Mutating an antibody Fv against rubrerythrin

The starting design is an antibody Fv that sits against a largely helical face of rubrerythrin from an Oscillospiraceae bacterium. Nothing here is measured; all structures and outcomes are computed predictions.

The target sequence is: MTDNEMKAFIGFQQGELDAVEMYKKLAQLTKSDKLREAFLDAAKDEGRHAAILYKFTGTQLTPDSKLANIIEKAYKVAPKRILLQGVALGEQFGGNGYRPYIADYPELESIMFDEYKHRDIMRKLSKEK

The starting design is: VH: EVQLVESGGGLVQPGGSLRLSCAASGFTFRSYDRHWVRQAPGKGLEWVASIYRVVGFESYADSVKGRFTISADTSKNTAYLQMNSLRAEDTAVYYCARLRTNYPTYSRSGVSFAYWGQGTLVTVSS VL: DIQMTQSPSSLSASVGDRVTITCRASQSTSLFFAWYQQKPGKAPKLLIYSASNLASGVPSRFSGSRSGTDFTLTISSLQPEDFATYYCQQTLIGDTFGQGTKVEIK

Computed backbone of the complex, before any changes:
């Protein structure tokens, strides 16, 4: 693993930790049992991803609450459709970030596909009442 | 120098409960990960549960899902295994383990259980 | 779950023998693979991490190799202190062990 790859994987690890906090916050805020279940399932996946990346980097990180705080503020003022489409866009960019590393690190492919799975789930939920 | 010490083993009846502790010491230690591995008398090693405290992720072997809960108290550098609905096949020495994570830059490293406690015996018997 | 199939379950050998123990993973673990030595009444000891890297203080007579999902632990010249049980483990996720190989004195 090169220094540049290590820096990238530490960034992925931080992103996964921050996504766990974001989805936990969303689960706490929603009154919909369906949305809460989806958010908690996504949080669990992001936690598994963070654990895998921790095994690559050996680096202790702590969650950054900035994303969760932004999501909490947006929850109070944005329509659900817009909020969830924004989350879906974040998942798409997250997945795209893994793509250059799949050839050398095939273990990351399932993580990339989980990001796209979360994107698709959030898009679907954004279109439901 | 990292040291792991398990405690809380003993004799318990089937259907009973027991809580194991794994205390860590030796340096400015943070509870990032803890793992429980058990070994029934005369048998092999069986991974039981893992917690990655900072990432909020726990995982369990199928044989213990729904009955065992792993947790950690970072202020005490201690992990716990809450064992409920115990069965005779849960009889084992329970080891606590931790990953070694300080690998050199420029090497692709898989982390492994480099630190182990000495184990605590749990006997589930009528 | 990734299943680890270890063989043989036991073997008898003499001091000086070359010993080979194999392990097959049910799916790719890449370099997330380790070997452990365990002596009676003791906790396991890490021998090999990342499929082929010797842990600190492990003698050079131990070596590990990988070919796809097949992993091999080799002891080039068995010593009296090497009579023990050996376990493989995948460490990607779910951290499952092989069944173990008991190496006994002939």
């Amino acid at each position: 693993m090169t220094d540049n790859e290590m820096k990238a994987f530490i960034g992925f690890q931080q992103g996964e930790l921050d996504a766990v906090e974001m989805y936990k916050k969303l689960a706490q805020l929603t009154k919909s049992d369906k949305l809460r279940e989806a958010f908690l399932d996504a949080a669990k996946d992001e936690g598994r991803h963070a654990a895998i990346l921790y095994k690559f980097t050996g680096t202790q990180l702590t969650p950054d609450s900035k994303l969760a705080n932004i999501i909490e503020k947006a929850y109070k003022v944005a329509p659900k459709r817009i909020l969830l489409q924004g989350v879906a866009l974040g998942e798409q960019f997250g997945g795209n970030g893994y793509r250059p590393y799949i050839a050398d690190y095939p273990e990351l492919e399932s993580i990339m596909f989980d990001e796209y799975k979360h994107r698709d789930i959030m898009r679907k939920l954004s279109k439901e009442k | 120098e990292v040291q792991l010490v398990e405690s809380g083993g003993g004799l318990v009846q089937p259907g009973g409960s027991l809580r194991l502790s794994c205390a860590a010491s030796g340096f400015t230690f943070r509870s990032y990960d803890r793992h429980w591995v058990r070994q029934a008398p005369g048998k092999g090693l069986e991974w039981v549960a893992s917690i990655y405290r900072v990432v909020g992720f726990e995982s369990y072997a199928d044989s213990v899902k729904g009955r065992f809960t792993i947790s950690a108290d970072t202020s005490k550098n201690t992990a716990y295994l809450q064992m409920n609905s115990l069965r005779a096949e849960d009889t084992a020495v329970y080891y606590c383990a931790r990953l070694r994570t300080n690998y050199p830059t420029y090497s692709r490293s898989g982390v492994s259980f480099a630190y182990w406690g000495q184990g605590t015996l749990v006997t589930v018997s009528s | 779950d990734i299943q680890m199939t270890q063989s043989p379950s036991s073997l008898s050998a003499s001091v000086g023998d070359r010993v080979t123990i194999t392990c097959r993973a049910s799916q790719s673990t890449s370099l997330f693979f380790a070997w452990y030595q365990q002596k009676p009444g003791k906790a396991p000891k890490l021998l090999i991490y990342s499929a082929s890297n010797l842990a600190s203080g492990v003698p050079s007579r131990f070596s590990g190799s990988r070919s796809g999902t097949d992993f091999t632990l080799t002891i080039s010249s068995l010593q009296p202190e090497d009579f023990a049980t050996y376990y493989c483990q995948q460490t990607l996720i779910g951290d499952t062990f092989g069944q173990g190989t008991k190496v006994e004195i002939k």

Binder residues are tagged HC for heavy chain or LC for light chain, and untagged residues belong to the target. Numbering runs sequentially along each chain, not by an antibody scheme.

The interface centers on target Y54 and K55. HC D33, HC Y52 and HC T101 surround Y54, while K55 forms a salt bridge with LC D95 and hydrogen bonds with the LC backbone. To one side, HC F57 lies over G47 and R48; elsewhere, HC Y32 meets Q60 and LC S30 hydrogen bonds to E107. Each mutant is built on and compared with the best design so far, called the template.

Does a mutant with D to I at HC position 33 and T to L at LC position 91 outperform the starting template? The aspartate hydrogen bonds to Y54, and the threonine's backbone to K55. Yes, it is predicted to do so by a wide margin, and it becomes the template. The isoleucine rests against Y54, the leucine keeps the backbone bond, and HC V54 and HC V55 reach T62 and V20. Sparing a charged side chain from burial beside an aromatic ring may explain the gain, though either mutation could contribute.

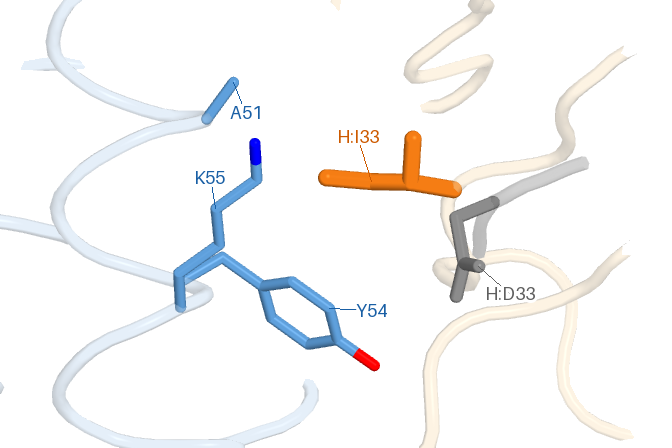
D to I at HC position 33 near Y54 and K55, with the old side chain gray, the new one orange and target residues blue. Here and below, any dashes link polar atoms that lie close in one sampled model; a bond that most other predictions lack is treated as absent in the text.

Is it true that V to A at HC position 54 with L to I at LC position 92 would impair recognition? The valine touches T62 and the leucine E107. True, predicted recognition is greatly impaired. The isoleucine still meets E107, but the alanine only grazes Q60, and HC Y52 loses A50 and Y54. Trimming the valine may loosen that whole loop.

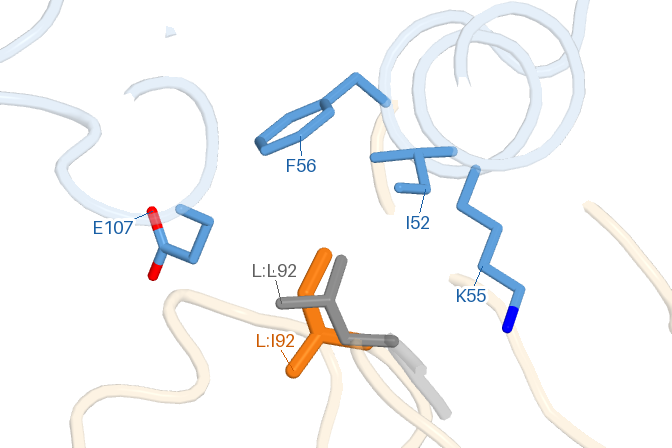
L to I at LC position 92, near I52, K55, F56 and E107.

Which way does affinity shift with V to N at HC position 54, F to W at HC position 57 and L to S at HC position 99? The valine contacts T62, the phenylalanine G47 and R48, and the leucine K55. Downward; predicted affinity drops steeply. No reliable binding pose emerges, so contacts cannot explain why, but making two nonpolar contacts polar while enlarging a third plausibly spoils the fit.

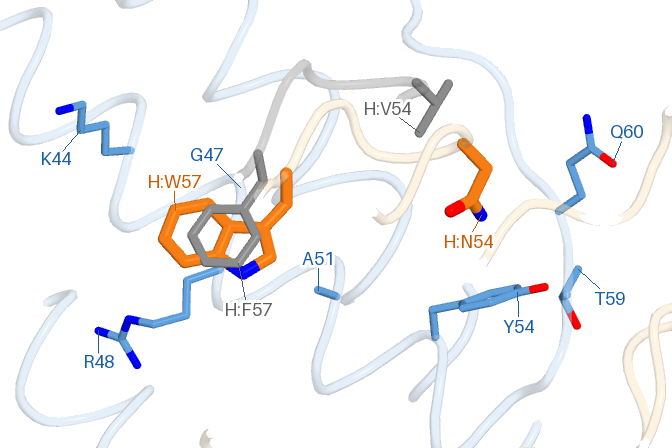
F to W at HC position 57 and V to N at HC position 54, with G47, R48 and Q60.

Do F to Q at HC position 57 and R to Y at HC position 108 make a weaker binder? The phenylalanine covers G47 and R48, while the arginine just brushes F56. Yes, a much weaker one is predicted, and its placement is uncertain. Glycine leaves a flat patch on a helix, which a ring may cover better than a flexible, polar glutamine.

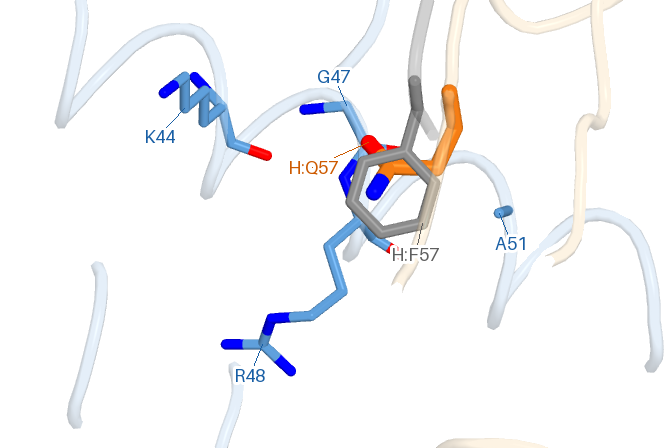
F to Q at HC position 57, beside G47 and R48.

Is F to L at HC position 57 with S to G at HC position 107 likely to hurt the interaction? The ring sits on G47 and R48, and the serine lightly touches M1. Yes, it is expected to hurt. The leucine keeps both partners and the glycine has no stable contact, while HC Y52 slips off Y54 and LC L92 off E107, despite new contacts elsewhere. Being nonpolar may not be enough at HC position 57.

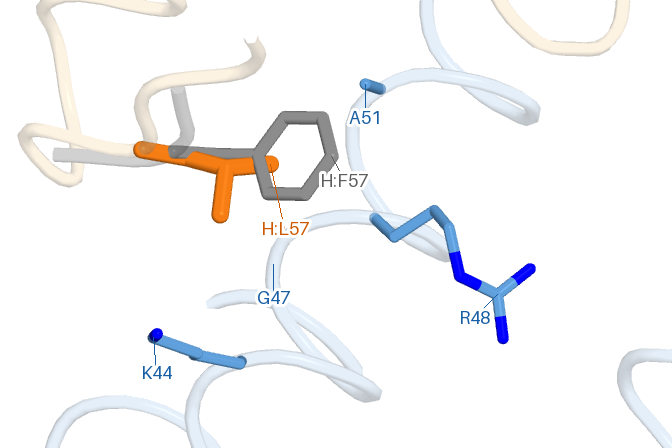
F to L at HC position 57, beside G47 and R48.

What is the verdict on Y to F at HC position 32, F to S at HC position 57 and L to F at LC position 91? The old residues meet Q60, the G47 and R48 patch, and K55 (through the binder's backbone), respectively. The prediction is strongly detrimental. With no dependable pose the cause stays open, though serine is probably too small to replace the ring.

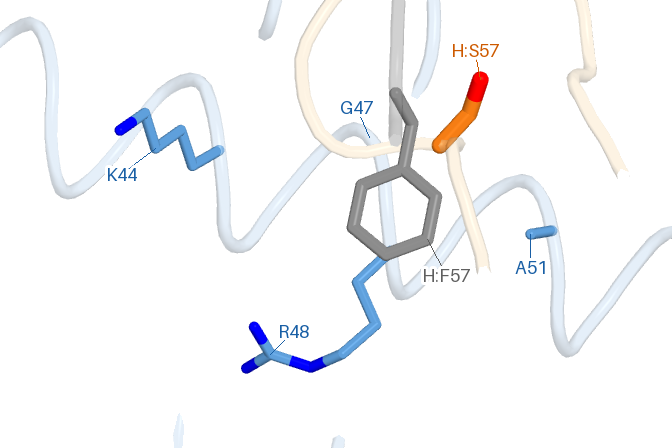
F to S at HC position 57, beside G47 and R48.

Is it correct that Y to H at HC position 32 with F to L at HC position 57 outperforms the template? The tyrosine leans on Q60, the phenylalanine on G47 and R48. No, it is predicted to underperform. Both new residues keep those partners, and the histidine adds a hydrogen bond to Q60, so the contacts do not explain the loss. The leucine is a suspect, having now appeared in two setbacks.

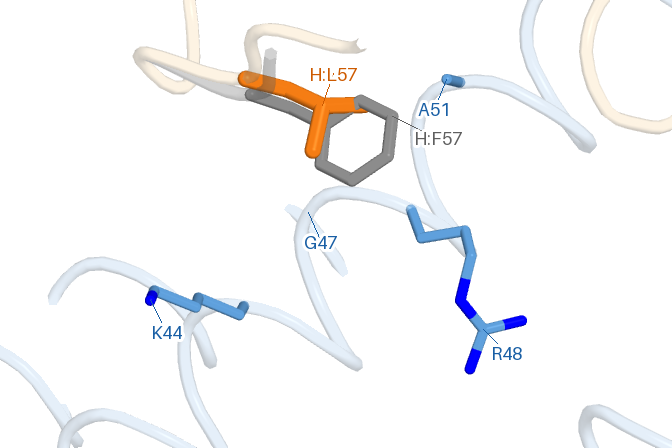
F to L at HC position 57, with K44, G47, R48 and A51.

Would L to T at HC position 99 with L to F at LC position 92 impair recognition? These leucines lie against K55 and E107, respectively. Yes, modelled recognition is severely impaired. The mutant cannot be placed with confidence, so a disturbed fit around K55, from one smaller and one bulkier side chain, is only a guess.

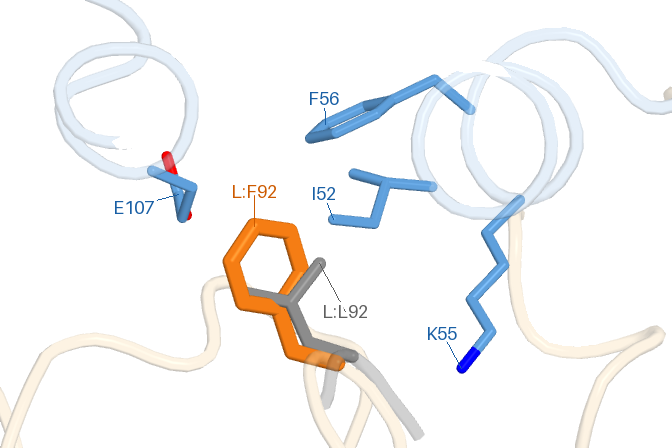
L to F at LC position 92, near K55, F56 and E107.

In which direction do I to L at HC position 33 and Y to W at HC position 52 move affinity? The isoleucine touches Y54, and the tyrosine nestles among L17, A50, A51 and Y54. Downward; computed affinity falls sharply. There is no trustworthy pose to inspect, but such a closely surrounded site may lack room for tryptophan or a differently branched neighbor.

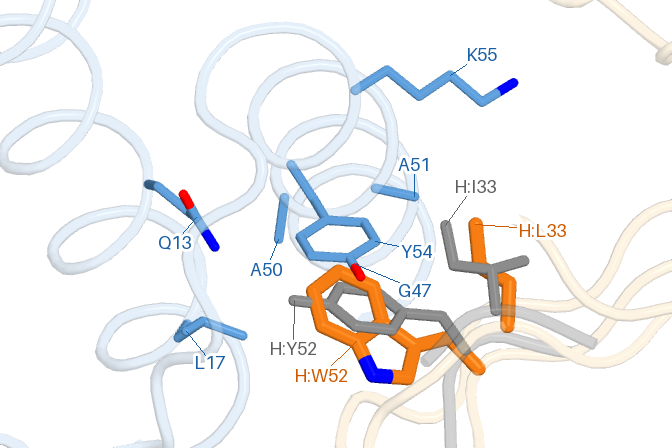
Y to W at HC position 52 and I to L at HC position 33, with L17, A50, A51 and Y54.

Might R to M at HC position 108 with S to D at HC position 109 weaken the binder? The arginine skims F56, and the serine has no consistent partner. Yes, it is predicted to be weaker. The methionine settles against F56 and the aspartate finds no steady contact, but the pose shifts, costing HC Y32 its contact with Q60 and HC V54 its contact with T62. The rearrangement may outweigh the local gain.

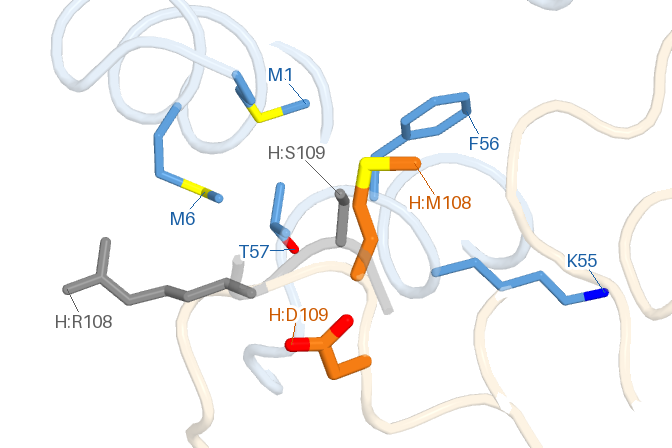
R to M at HC position 108 and S to D at HC position 109, near M1, M6 and F56.

Are Y to N at HC position 32 and F to A at LC position 32 likely to hurt? The tyrosine contacts Q60, and the phenylalanine K55 and F56. Yes, the modelled interaction suffers badly. No convincing pose is found to show why, though shrinking both rings probably removes too much packing surface.

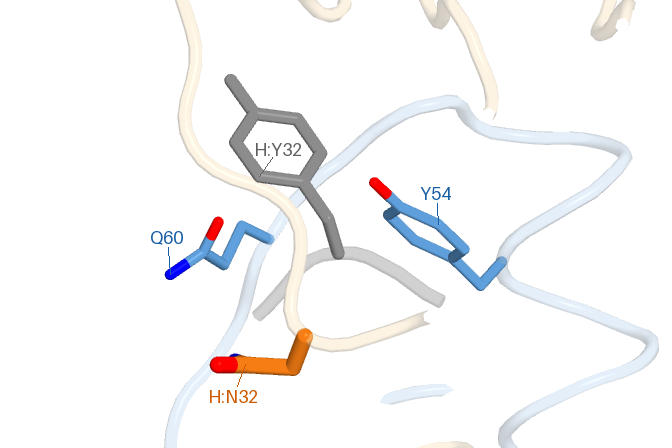
Y to N at HC position 32, near Y54 and Q60.

What is the verdict on S to H at HC position 31, V to W at HC position 54 and R to W at HC position 108? The serine grazes Y54 and Q60, the valine rests on T62, and the arginine brushes F56. They are predicted to be highly detrimental. The binding geometry is unresolved, but three bulky rings could crowd the rim of the interface.

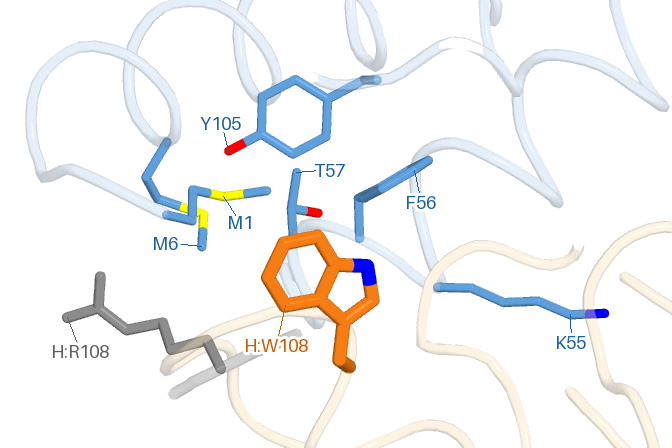
R to W at HC position 108, with the mutant laid onto the template's pose near M6, F56 and Y105.

Does V to T at HC position 55 with F to A at HC position 57 outperform the template? The valine touches V20 and its backbone bonds to K24, while the phenylalanine covers G47 and R48. No, it is predicted to fall far short. The threonine instead hydrogen bonds to the G47 backbone, the alanine reaches only G47, and contacts with T62 and G58 are lost elsewhere. The new bond apparently cannot repay the lost packing.

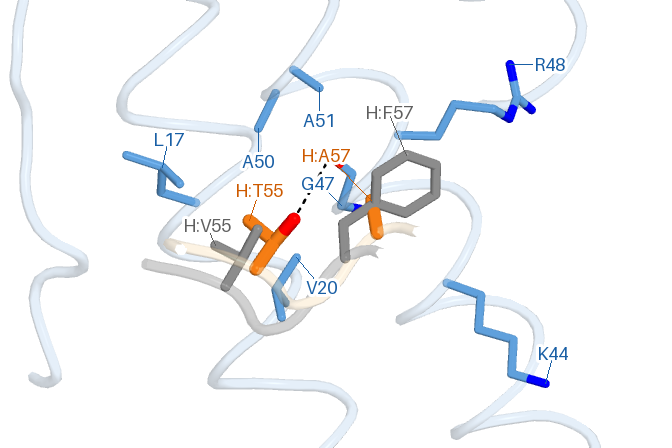
V to T at HC position 55 and F to A at HC position 57, with V20, G47 and R48.

Is it true that F to Y at HC position 57 with T to P at HC position 101 would impair recognition? The phenylalanine lies on G47 and R48, the threonine on Y54 and G58. Not true; predicted recognition improves, and this mutant becomes the template. Both positions keep their partners, with the tyrosine adding K44 and the proline K55, while HC N102 gains hydrogen bonds to the backbone of K55 and F56. Tyrosine preserves the flat ring and proline may steady its loop, but their contributions cannot be separated.

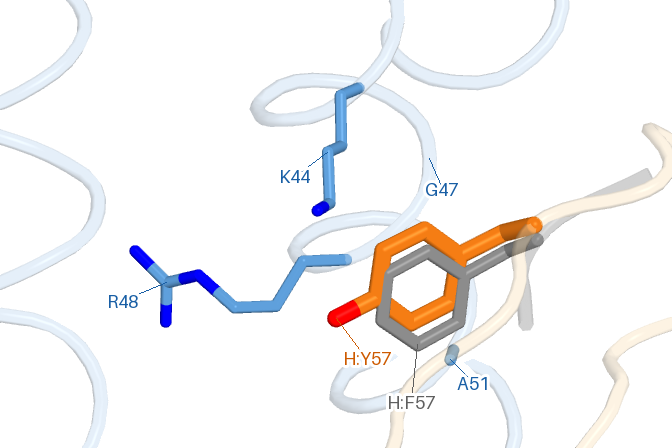
F to Y at HC position 57, beside K44, G47 and R48.

Which way does affinity move with S to T at HC position 31, V to A at HC position 55 and F to L at LC position 32? The serine skims Y54 and Q60, the valine contacts L17, V20 and K24, and the phenylalanine meets K55 and F56. Upward; predicted affinity rises, and all three mutations enter the template. The threonine hydrogen bonds to Q60, the alanine sits on G47, and the leucine retains K55 and F56. The pose shifts, and HC Y52 gains a hydrogen bond to Q13. The two smaller side chains may let the Fv seat itself more favorably.

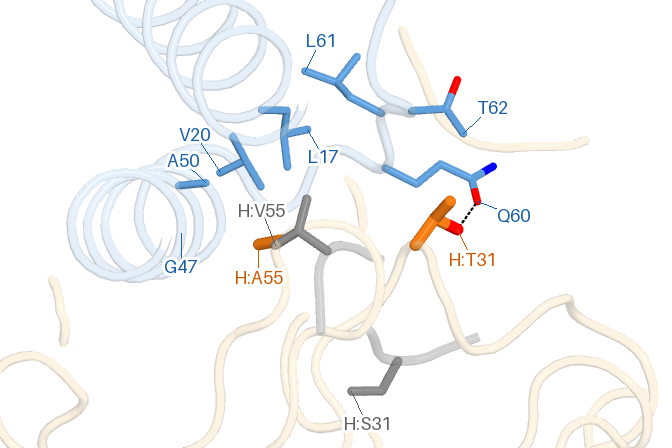
V to A at HC position 55 and S to T at HC position 31, with L17, V20, G47 and Q60.

Do Y to T at HC position 32 and V to I at HC position 111 make a weaker binder? The tyrosine lies against Q60 and hydrogen bonds to it, while the valine has no lasting contact. Not weaker, just about equivalent in the prediction. The threonine loses the bond but touches both Y54 and Q60, which may compensate, and the isoleucine remains unengaged.

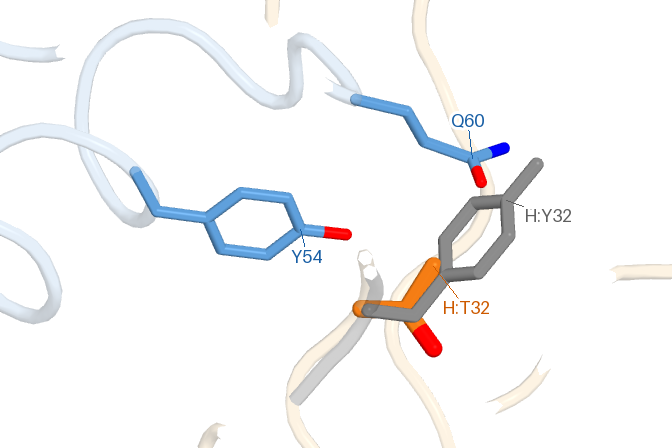
Y to T at HC position 32, near Y54 and Q60.

Is Y to T at HC position 32 likely to hurt when paired with T to I at LC position 29? The tyrosine bonds to Q60, and the LC threonine only just reaches E107. No, the predicted interaction stays about the same, so the template stands. HC T32 still touches Q60, and the isoleucine remains marginal. In this template, the ring at HC position 32 and its hydrogen bond appear dispensable.

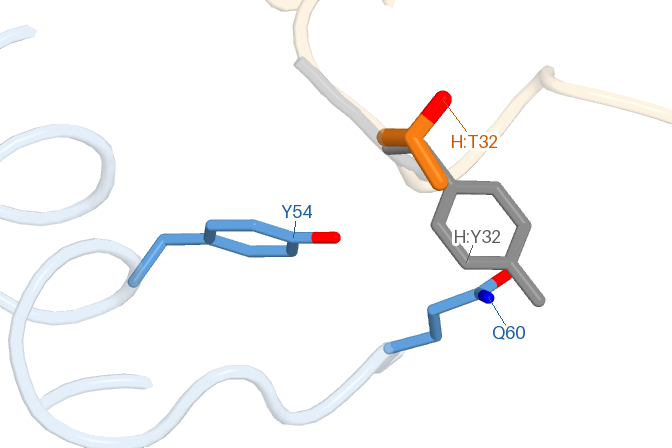
Y to T at HC position 32, shown with Y54 and Q60.

The best design, predicted to bind far better than the start, carries HC T31, HC I33, HC A55, HC Y57, HC P101, LC L32 and LC L91. Its sequence is: VH: EVQLVESGGGLVQPGGSLRLSCAASGFTFRTYIRHWVRQAPGKGLEWVASIYRVAGYESYADSVKGRFTISADTSKNTAYLQMNSLRAEDTAVYYCARLRPNYPTYSRSGVSFAYWGQGTLVTVSS VL: DIQMTQSPSSLSASVGDRVTITCRASQSTSLLFAWYQQKPGKAPKLLIYSASNLASGVPSRFSGSRSGTDFTLTISSLQPEDFATYYCQQLLIGDTFGQGTKVEIK

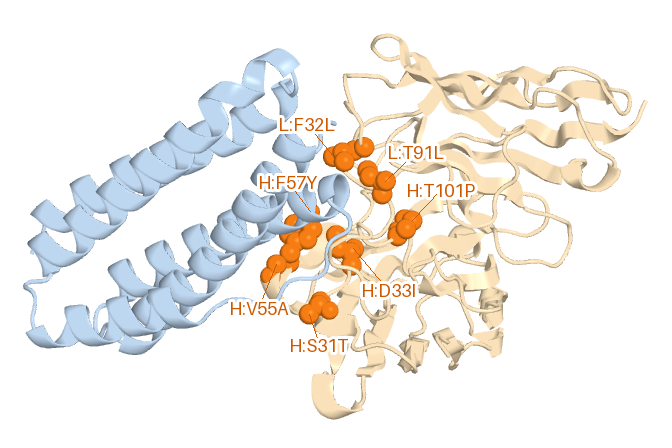
The final complex, with the target pale blue, the binder pale orange and side chains that differ from the start as orange spheres.

Because mutations always come in groups here, the preferences of single positions are inferences. The predictions favor nonpolar packing around target A51, Y54 and K55, supplied by isoleucine at HC position 33, tyrosine at HC position 52 and a sizeable hydrophobic residue such as leucine at LC position 32. The charge of K55 is met by LC D95, with a backbone hydrogen bond from LC position 91. Over G47 and R48 they favor tyrosine or phenylalanine at HC position 57, with a small nonpolar neighbor at HC position 55. Proline suits HC position 101, and hydroxyl groups at HC position 31 and LC position 30 serve Q60 and E107 at the rim.

The predictions disfavor mutants that remove the ring at HC position 57, put tryptophan at HC positions 52, 54 or 57, or replace HC V54, HC L99 or LC L92. They also give no support to trading established packing for an extra hydrogen bond.